# Substitutions in a nanobody against a Bacteroidota peptidase M15A domain

The target was a peptidase M15A C-terminal domain-containing protein from Bacteroidota.

Target sequence: MGFDEQFAPSQDVINNLRLLCENVLQPLRESLGRGVFVNSGYRAPRTNEAVGGSRTSQHLTGQAADIEVGHLTIEQLYQRIKNSGLPFDQLIQEFDQWVHVSYTAAGGRKQCLRAVRENGKVKYIPD

Starting nanobody, numbered sequentially along the chain: QVQLVESGGALVQPGGSLRLSCAASGFTSILSTMRWYRQAPGKEREWVAGINSNEGIASYEDSVKGRFTISRDDARNTVYLQMNSLKPEDTAVYYCAKKVIYSGPYAETYWGQGTQVTVSS

The predicted pose of the binder on its target:
């Protein structure tokens, strides 16, 4: 398990996770007909810091999840969501290791990025 | 030295149940996921179920949802796969895997040796 704060998310975080699931993750699962594995959803501040996450990460508010689908490569999953019409805010192909997807009730940016490591540093490349 | 050790594979009749265990040792990471994969002869390895360490959220491939349950015992660093209503198509070598997210960030996946499950009359 993570840090103690990880087990007591605020009601706002819970509501954000519900909205992400209802608007993005569940429709994605239904469209694929296959299970969607959630690597990480809400990350409390200390957990987020320990894995090197951004201080402005949507994981801190429960608005994002890192996901995989077993029969798809990470690139295939990324492209499937990118081309899907699903109402995401941010979609990131991260390091060929998972897809980061987020949702906001206020309307999404539909921002598509790739996270790569160059010279030991993380770079987010517009796609 | 990190290790994953699966156990519990056996021969069972269709409709039967079996519980697999995967004991993890030597890991010091804060964020990881534990996963079960399976590989039938002549087929590619496929994901079956997973559970994240952060929230304890379980996820399942559609073909096993409702029949298999992944759970964990954090005190023993062990995950379980309870398999009910087993079918001949569930016959496979079952592998435990742990994907660890390190600061940086980057991820590495570690694999166990596998345990054989055979569902046959």
């Amino acid at each position: 398990m993570g840090f103690d704060e990880q087990f007591a998310p605020s009601q706002d975080v819970i509501n954000n996770l519900r909205l992400l699931c209802e608007n993005v993750l569940q429709p994605l699962r239904e469209s694929l007909g296959r299970g969607v594995f959630v690597n990480s959803g809400y990350r409390a501040p200390r957990t987020n810091e320990a894995v090197g996450g951004s201080r402005t990460s949507q994981h801190l508010t429960g608005q994002a999840a890192d996901i995989e689908v077993g029969h798809l490569t990470i690139e295939q999953l990324y492209q499937r969501i990118k081309n899907s019409g699903l109402p995401f805010d941010q979609l990131i192909q991260e390091f060929d290791q998972w897809v980061h997807v987020s949702y906001t009730a206020a309307g999404g940016r539909k921002q598509c990025l790739r996270a790569v490591r160059e010279n030991g540093k993380v770079k987010y490349i517009p796609d | 030295q990190v290790q994953l050790v699966e156990s519990g594979g056996a021969l069972v009749q269709p409709g039967g149940s079996l519980r697999l265990s995967c004991a993890a040792s030597g890991f010091t990471s804060i964020l990881s996921t534990m996963r079960w994969y399976r590989q039938a002869p002549g087929k590619e390895r496929e994901w079956v179920a997973g559970i994240n360490s952060n929230e304890g959220i379980a996820s399942y491939e559609d073909s096993v949802k409702g029949r298999f349950t992944i759970s964990r015992d954090d005190a023993r660093n062990t995950v379980y796969l309870q398999m009910n209503s087993l079918k001949p198509e569930d016959t496979a070598v079952y592998y435990c895997a742990k994907k660890v997210i390190y600061s940086g960030p980057y991820a590495e996946t570690y694999w166990g040796q596998g345990t054989q499950v055979t569902v046959s009359s």

All structures and binding outcomes here were computed rather than measured.

## Variant 1: S53I and P105G

When S53I and P105G were made in the starting nanobody, predicted binding went up. Binder position 53, in CDR2, had no stable contact with either side chain. In CDR3, Pro105 had rested on target Phe95 and hydrogen-bonded through its backbone to target Arg117, whereas glycine only grazed both. Elsewhere, binder Glu55 gained contacts with target Ser40 and binder Ile57 with target Val38, while several CDR2 hydrogen bonds to the target backbone disappeared. This mixed exchange did not clearly explain the gain. The variant became the working design.

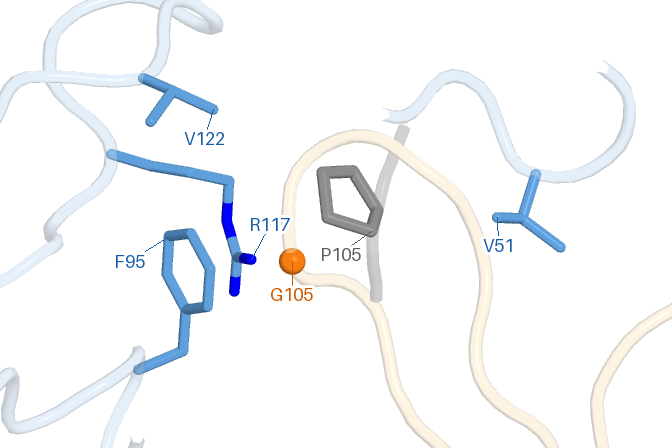
P105G near target Phe95 and Arg117, with the old side chain in gray, the new in orange and target residues in blue. Here and below, any dashes link polar atoms that lie close in one sampled model; only those that persist from model to model count as bonds in the text.

## Variant 2: S59V and S103I

The prediction for S59V with S103I was greatly impaired binding. In CDR2, Ser59 had lain against target Phe37 and hydrogen-bonded to the backbone of target Val38. Valine lost that bond and touched target Gly35, Val36 and Phe37, so its branched side chain may have crowded this stretch. CDR3 position 103 remained at the fringe of the interface, near target Val51. Neither substitution was kept.

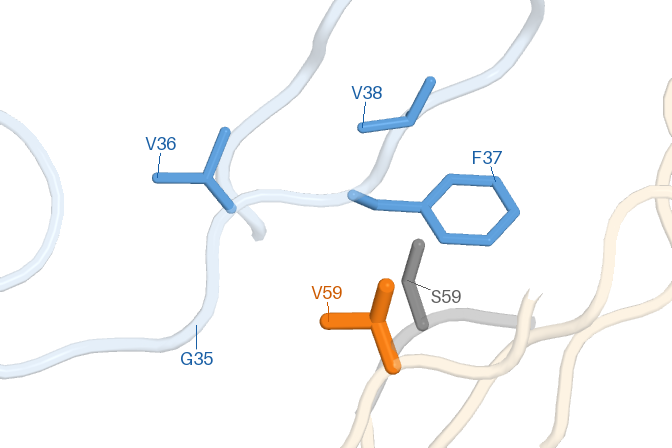
S59V beside target Gly35, Val36, Phe37 and Val38.

## Variant 3: L31V and N52Q

The sequence containing L31V and N52Q was predicted to bind more loosely. In CDR1, Val31 preserved leucine's contact with target Val51. In CDR2, Gln52 retained the hydrogen bond to the backbone of target Asn39 and added packing there. However, binder Glu55 and Ile57 lost their contacts with target Ser40 and Val38, respectively, perhaps because the longer amide displaced the loop. The working design was unchanged.

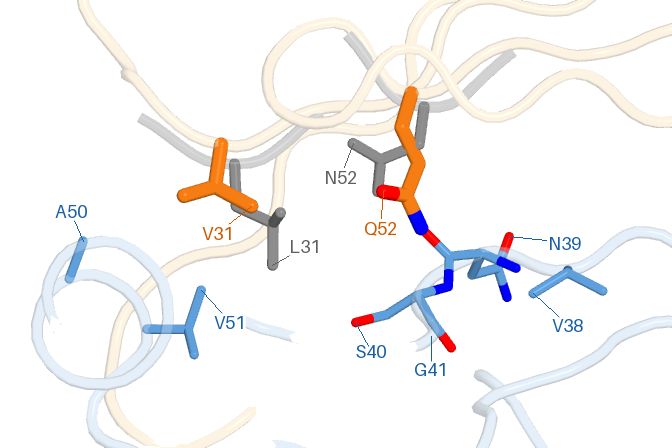
N52Q and L31V with target Val38, Asn39, Ser40 and Val51.

## Variant 4: T33A and A58T

Once T33A and A58T were introduced, the nanobody became a much weaker predicted binder. It could not be placed reliably on the target, so its new contacts were unknown. Thr33 in CDR1 had packed against target Phe37 and Asn39, while Ala58 in CDR2 had no consistent partner. Trimming threonine to alanine plausibly removed useful packing, although the added bulk at position 58 could also have disturbed the binder. Both substitutions were discarded.

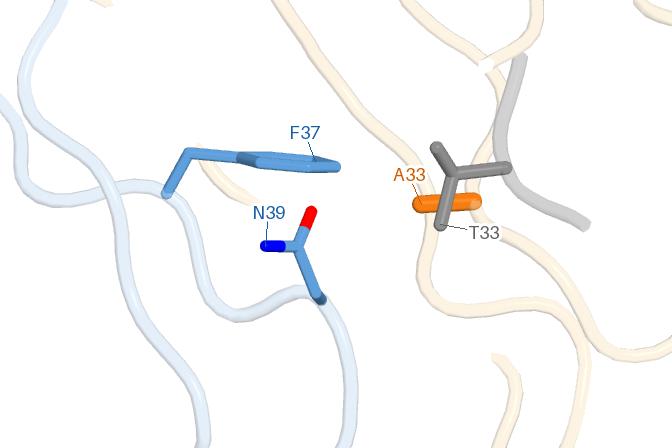
T33A beside target Phe37 and Asn39.

## Variant 5: N54D and Y106E

N54D and Y106E together weakened predicted binding. In CDR2, Asn54 had only brushed target Gln6 and Phe7, whereas aspartate hydrogen-bonded to target Ser40 and the Gly41 backbone. In CDR3, Glu106 kept tyrosine's packing against target Arg117 and added a salt bridge. Meanwhile, binder Asn52 lost its bond to the target Asn39 backbone, and binder Glu55 lost its hold on target Ser40. The new polar contacts may not have repaid these losses and the cost of stripping water from two carboxylates. The working design was retained.

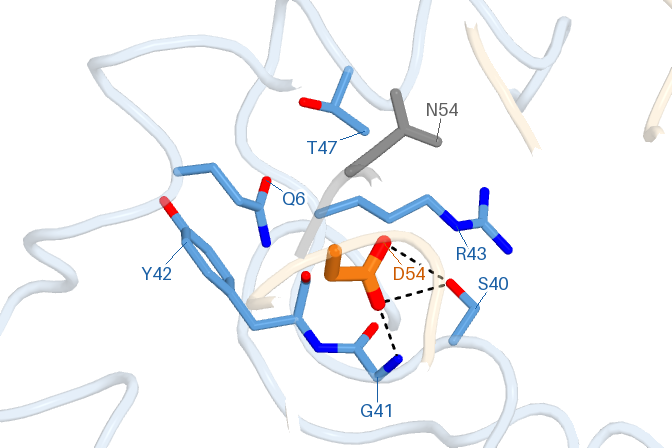
N54D near target Gln6, Ser40 and Gly41.

## Variant 6: T33Y and S59Y

The net result of T33Y and S59Y was far poorer predicted binding. No dependable bound arrangement emerged. Binder Thr33 and Ser59 had both met target Phe37 with small side chains, and there was probably too little room for two aromatic rings in their place. The pair was dropped.

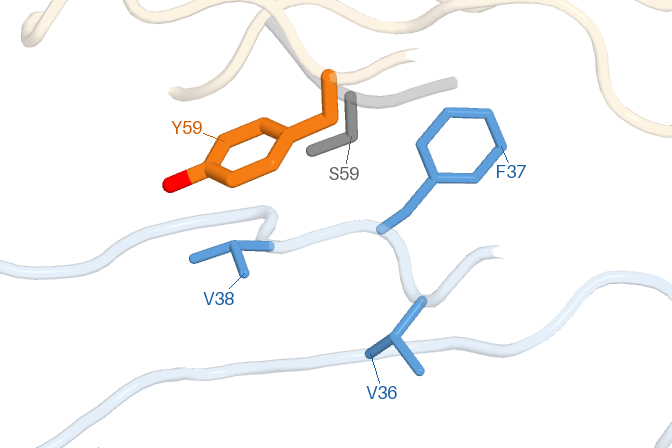
S59Y beside target Val36, Phe37 and Val38.

## Variant 7: L31D and S59T

When L31D and S59T were made, predicted binding fell sharply. The binder's position became uncertain, leaving only the old contacts as a guide. Binder Leu31 had rested on target Val51, a nonpolar partner ill suited to aspartate. Threonine at binder position 59 preserved a hydroxyl but added a branch where serine had met target Phe37. Either change could have been costly, and neither was carried forward.

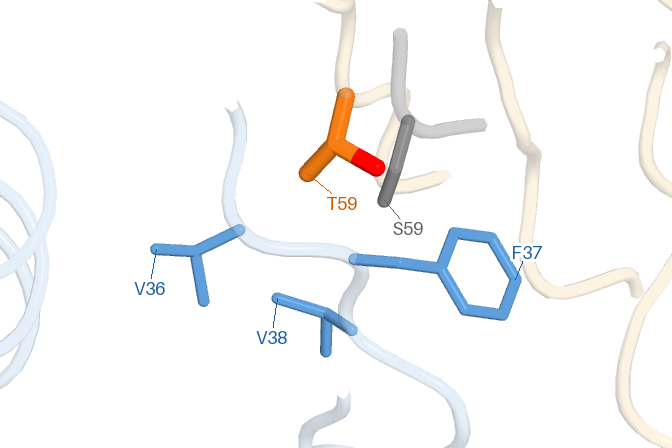
S59T beside target Val36, Phe37 and Val38.

## Variant 8: I30F and G104R

The prediction for I30F with G104R was essentially unaltered binding. In CDR1, position 30 exchanged target Ala50 for target Phe3, while binder Leu31 picked up the Ala50 contact. In CDR3, Arg104 made the same backbone hydrogen bond to target Arg117 as glycine had, an interaction that requires no particular side chain. With no clear advantage in the variant, the working design stayed as it was.

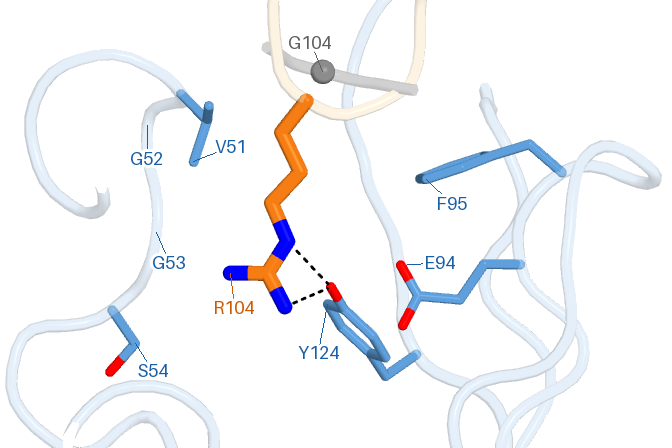
G104R near target Val51, Gly52, Glu94 and Phe95.

## Variant 9: T33M and I101M

The sequence containing T33M and I101M was predicted to bind far more loosely. Binder Met33 still touched target Phe37 and Asn39, and Met101 in CDR3 still touched target Trp98. The only loss was a hydrogen bond from the backbone of binder Tyr60 to target Arg29, which hardly explained so large a decline. Long, flexible methionines may have fitted less well than the compact, branched originals. Both were rejected.

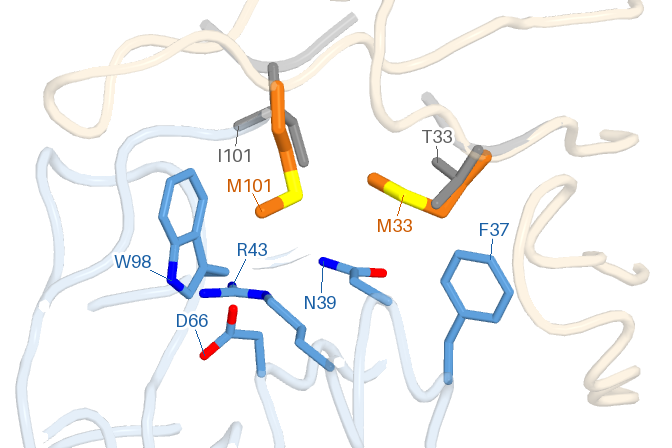
T33M and I101M with target Phe37, Asn39 and Trp98.

## Variant 10: R35Y and S59V

With R35Y and S59V introduced, the nanobody became a much weaker binder in the prediction. Its placement on the target was unreliable. Arg35 in CDR1 had packed against target Phe37, hydrogen-bonded to target Asn39 and formed a salt bridge with target Glu68, for which tyrosine could supply no charge. Because S59V had also accompanied the large decline in variant 2, the cost of losing arginine could not be separated out. The working design stood.

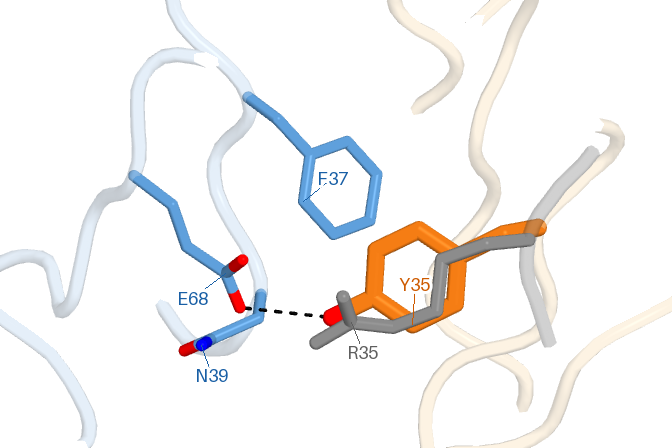
R35Y beside target Phe37, Asn39 and Glu68.

## Variant 11: I101V and G105L

I101V and G105L together improved predicted binding. Binder Val101 kept the contact with target Trp98 and also reached target Val51. Where Gly105 had made only glancing contacts, binder Leu105 packed against target Val51 and used its backbone to hydrogen-bond to the Val51 backbone and to target Arg117. Binder Gly104 also bonded to that backbone, and binder Lys99 gained packing against target Trp98. The pair appeared to seat CDR3 better on this nonpolar patch, outweighing lost CDR2 contacts with target Val38 and Ser40. This variant became the working design.

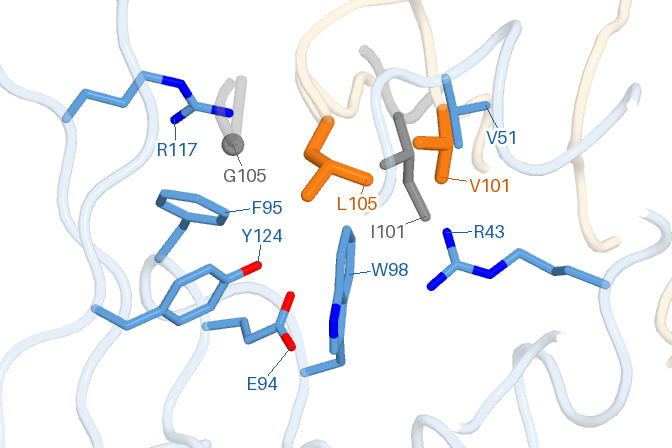
G105L and I101V among target Val51, Phe95, Trp98 and Arg117.

## Variant 12: T33I and S103Q

The outcome for T33I with S103Q was much poorer predicted binding. Binder Ile33 kept threonine's partners, target Phe37 and Asn39, and the previously peripheral position 103 now rested on target Gly52. Binder Asp62 lost a hydrogen bond to the target Gly35 backbone, and binder Lys99 lost its packing against target Trp98. These modest shifts did not fully account for the drop, although another decline on replacing Thr33 suggested that its size and hydroxyl suited the site. Neither substitution was kept.

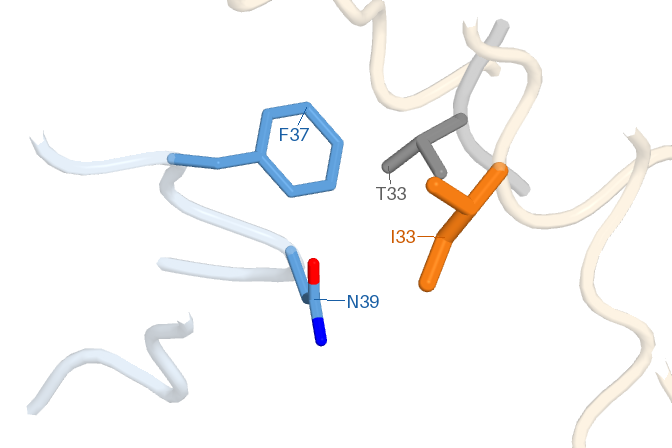
T33I beside target Phe37 and Asn39.

## Variant 13: S29D and S59A

When S29D and S59A were made, predicted binding rose. In CDR1, Ser29 had skimmed target Met1, and aspartate had no stable contact. Binder Ala59 stayed against target Phe37 but gave up serine's hydrogen bonds to the target Val36 and Val38 backbone. Among other shifts, framework Trp47 moved from target Gly35 to Gly70, and binder Asn52 switched its hydrogen bond from the backbone of target Asn39 to that of Val38. Small size thus seemed more important than a hydroxyl at position 59, although Asp29 may also have contributed. Both substitutions entered the working design.

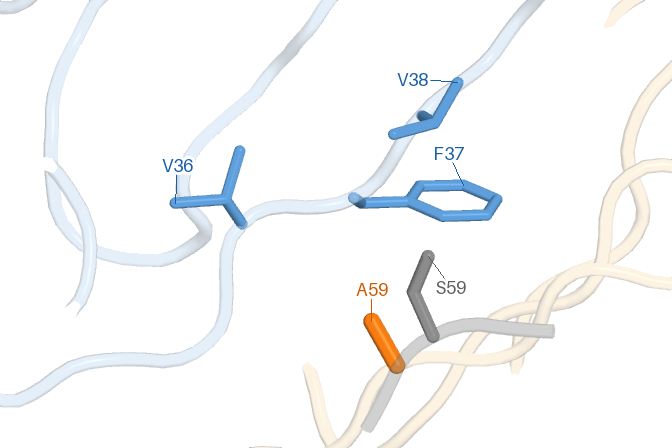
S59A beside target Val36, Phe37 and Val38.

## Variant 14: I30G and I53S

Modelling I30G with I53S gave severely impaired binding. No trustworthy complex was obtained. Binder Ile30 had covered Thr47, Ala50 and Val51 on a target helix, while binder Ile53 had only grazed target Met1. Glycine removed the side chain that lay on the helix and probably loosened CDR1, but an effect of restoring Ser53 could not be excluded. Both isoleucines were retained.

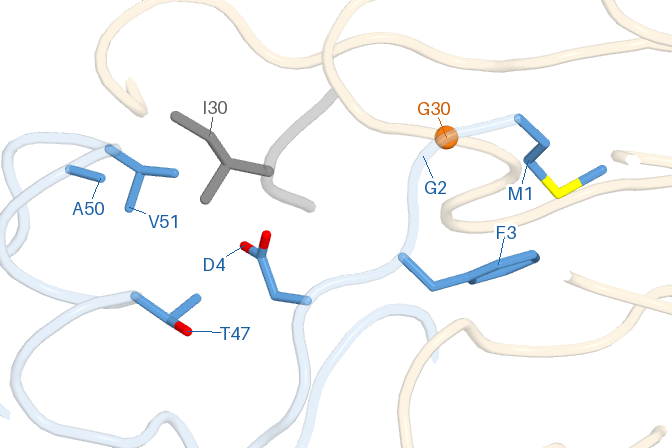
I30G, with the variant laid onto the working design's pose, near target Thr47, Ala50 and Val51.

## Variant 15: G50D and N52T

The sequence containing G50D and N52T was expected to bind much more loosely. Its bound orientation was unresolved. Gly50 in CDR2 had lightly touched target Phe37, so aspartate may have forced bulk and charge against the ring. Threonine may also have been unable to reproduce the contacts of binder Asn52 with target Asn39 and the Val38 backbone. The variant was set aside.

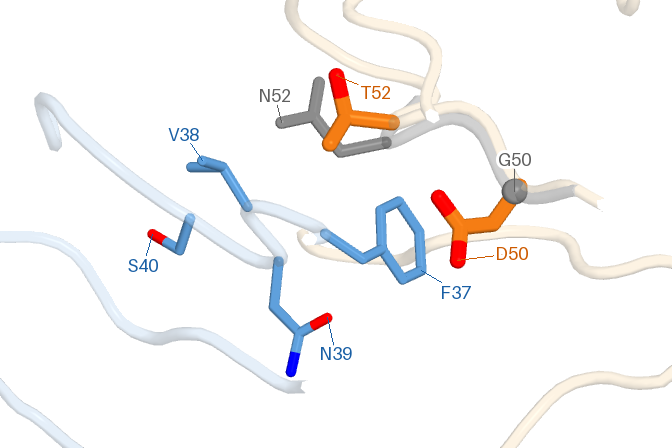
N52T and G50D, with the variant laid onto the working design's pose, beside target Phe37, Val38 and Asn39.

## Variant 16: D29S and L105G

Once D29S and L105G were introduced, the nanobody became a far weaker predicted binder. Binder position 29 had no persistent contact in either form. Binder Gly105 kept the backbone hydrogen bond to target Arg117 but lost leucine's packing against target Val51 and Phe95. The backbone bonds from binder positions 104 and 105 to target Val51 also vanished, suggesting that leucine had held the loop in place. The working design was unchanged.

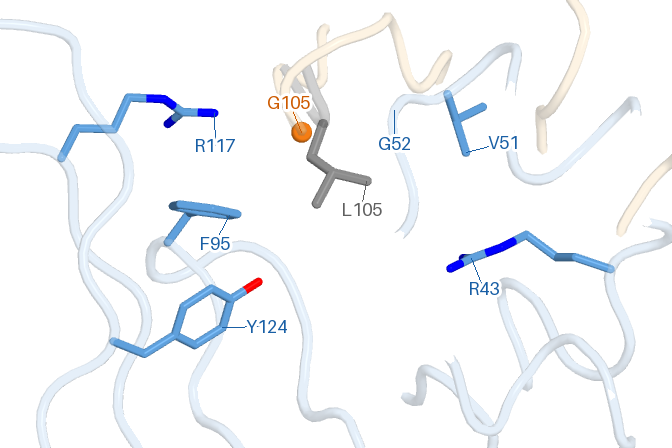
L105G near target Val51, Phe95 and Arg117.

## Variant 17: E55N and L105G

E55N and L105G together greatly weakened predicted binding. Binder Glu55 had hydrogen-bonded to the backbone of target Gly41 and Tyr42, whereas the shorter, neutral asparagine found no lasting partner. Binder Gly105 merely brushed the target patch that leucine had occupied. A second large decline involving L105G strengthened the case for leucine, although neither variant isolated it. The pair was not adopted.

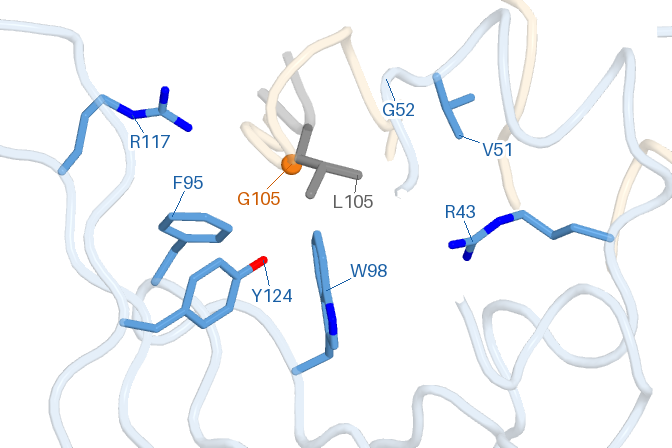
L105G near target Val51, Phe95, Trp98 and Arg117.

## The final design and the target's preferences

Variant 13 was the best design overall and was predicted to bind far better than the starting nanobody, with a confidently modelled interface. It carried S29D, S53I, S59A, I101V and P105L, the last reached by way of glycine.

Final sequence: QVQLVESGGALVQPGGSLRLSCAASGFTDILSTMRWYRQAPGKEREWVAGININEGIAAYEDSVKGRFTISRDDARNTVYLQMNSLKPEDTAVYYCAKKVVYSGLYAETYWGQGTQVTVSS

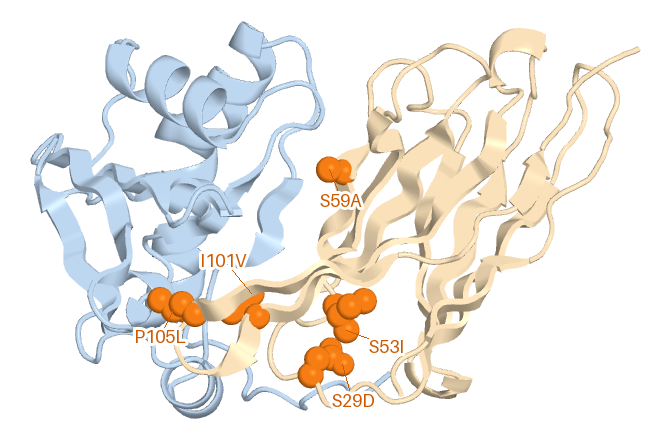
The final complex, with the target in pale blue, the binder in pale orange and side chains that differ from the start as orange spheres.

Because substitutions came in pairs, preferences at single positions remained inferences. Along the target strand from Phe37 to Ser40, the predictions favored compact binder residues: threonine at 33, glycine at 50, asparagine at 52 and alanine at 59. Binder Arg35 and Trp47 completed the packing around target Phe37.

Around target Val51, the predictions favored aliphatic side chains. Binder Ile30 and Leu31 lay against the helix, while Val101 and Leu105 bridged from it to target Trp98 and Phe95, respectively. The binder backbone at 104 and 105 added hydrogen bonds to target Val51 and Arg117.

Charged residues supported these patches. Binder Arg35 and Lys99 paired with target Glu68, and binder Glu55 reached the target backbone at Gly41 and Tyr42. Framework Glu61 and Asp62 paired with target Arg34 and Arg29, although they, like binder Trp47 and Lys99, were never varied.

The predictions argued against replacing binder Thr33, placing branched or aromatic residues at 59, putting aspartate at 31 or 50, removing the charge at 35 or 55, and reducing 30 or 105 to glycine in the final design. Overall, they favored small side chains against the target strand and nonpolar ones against its helix over the simple addition of bulk or polar contacts.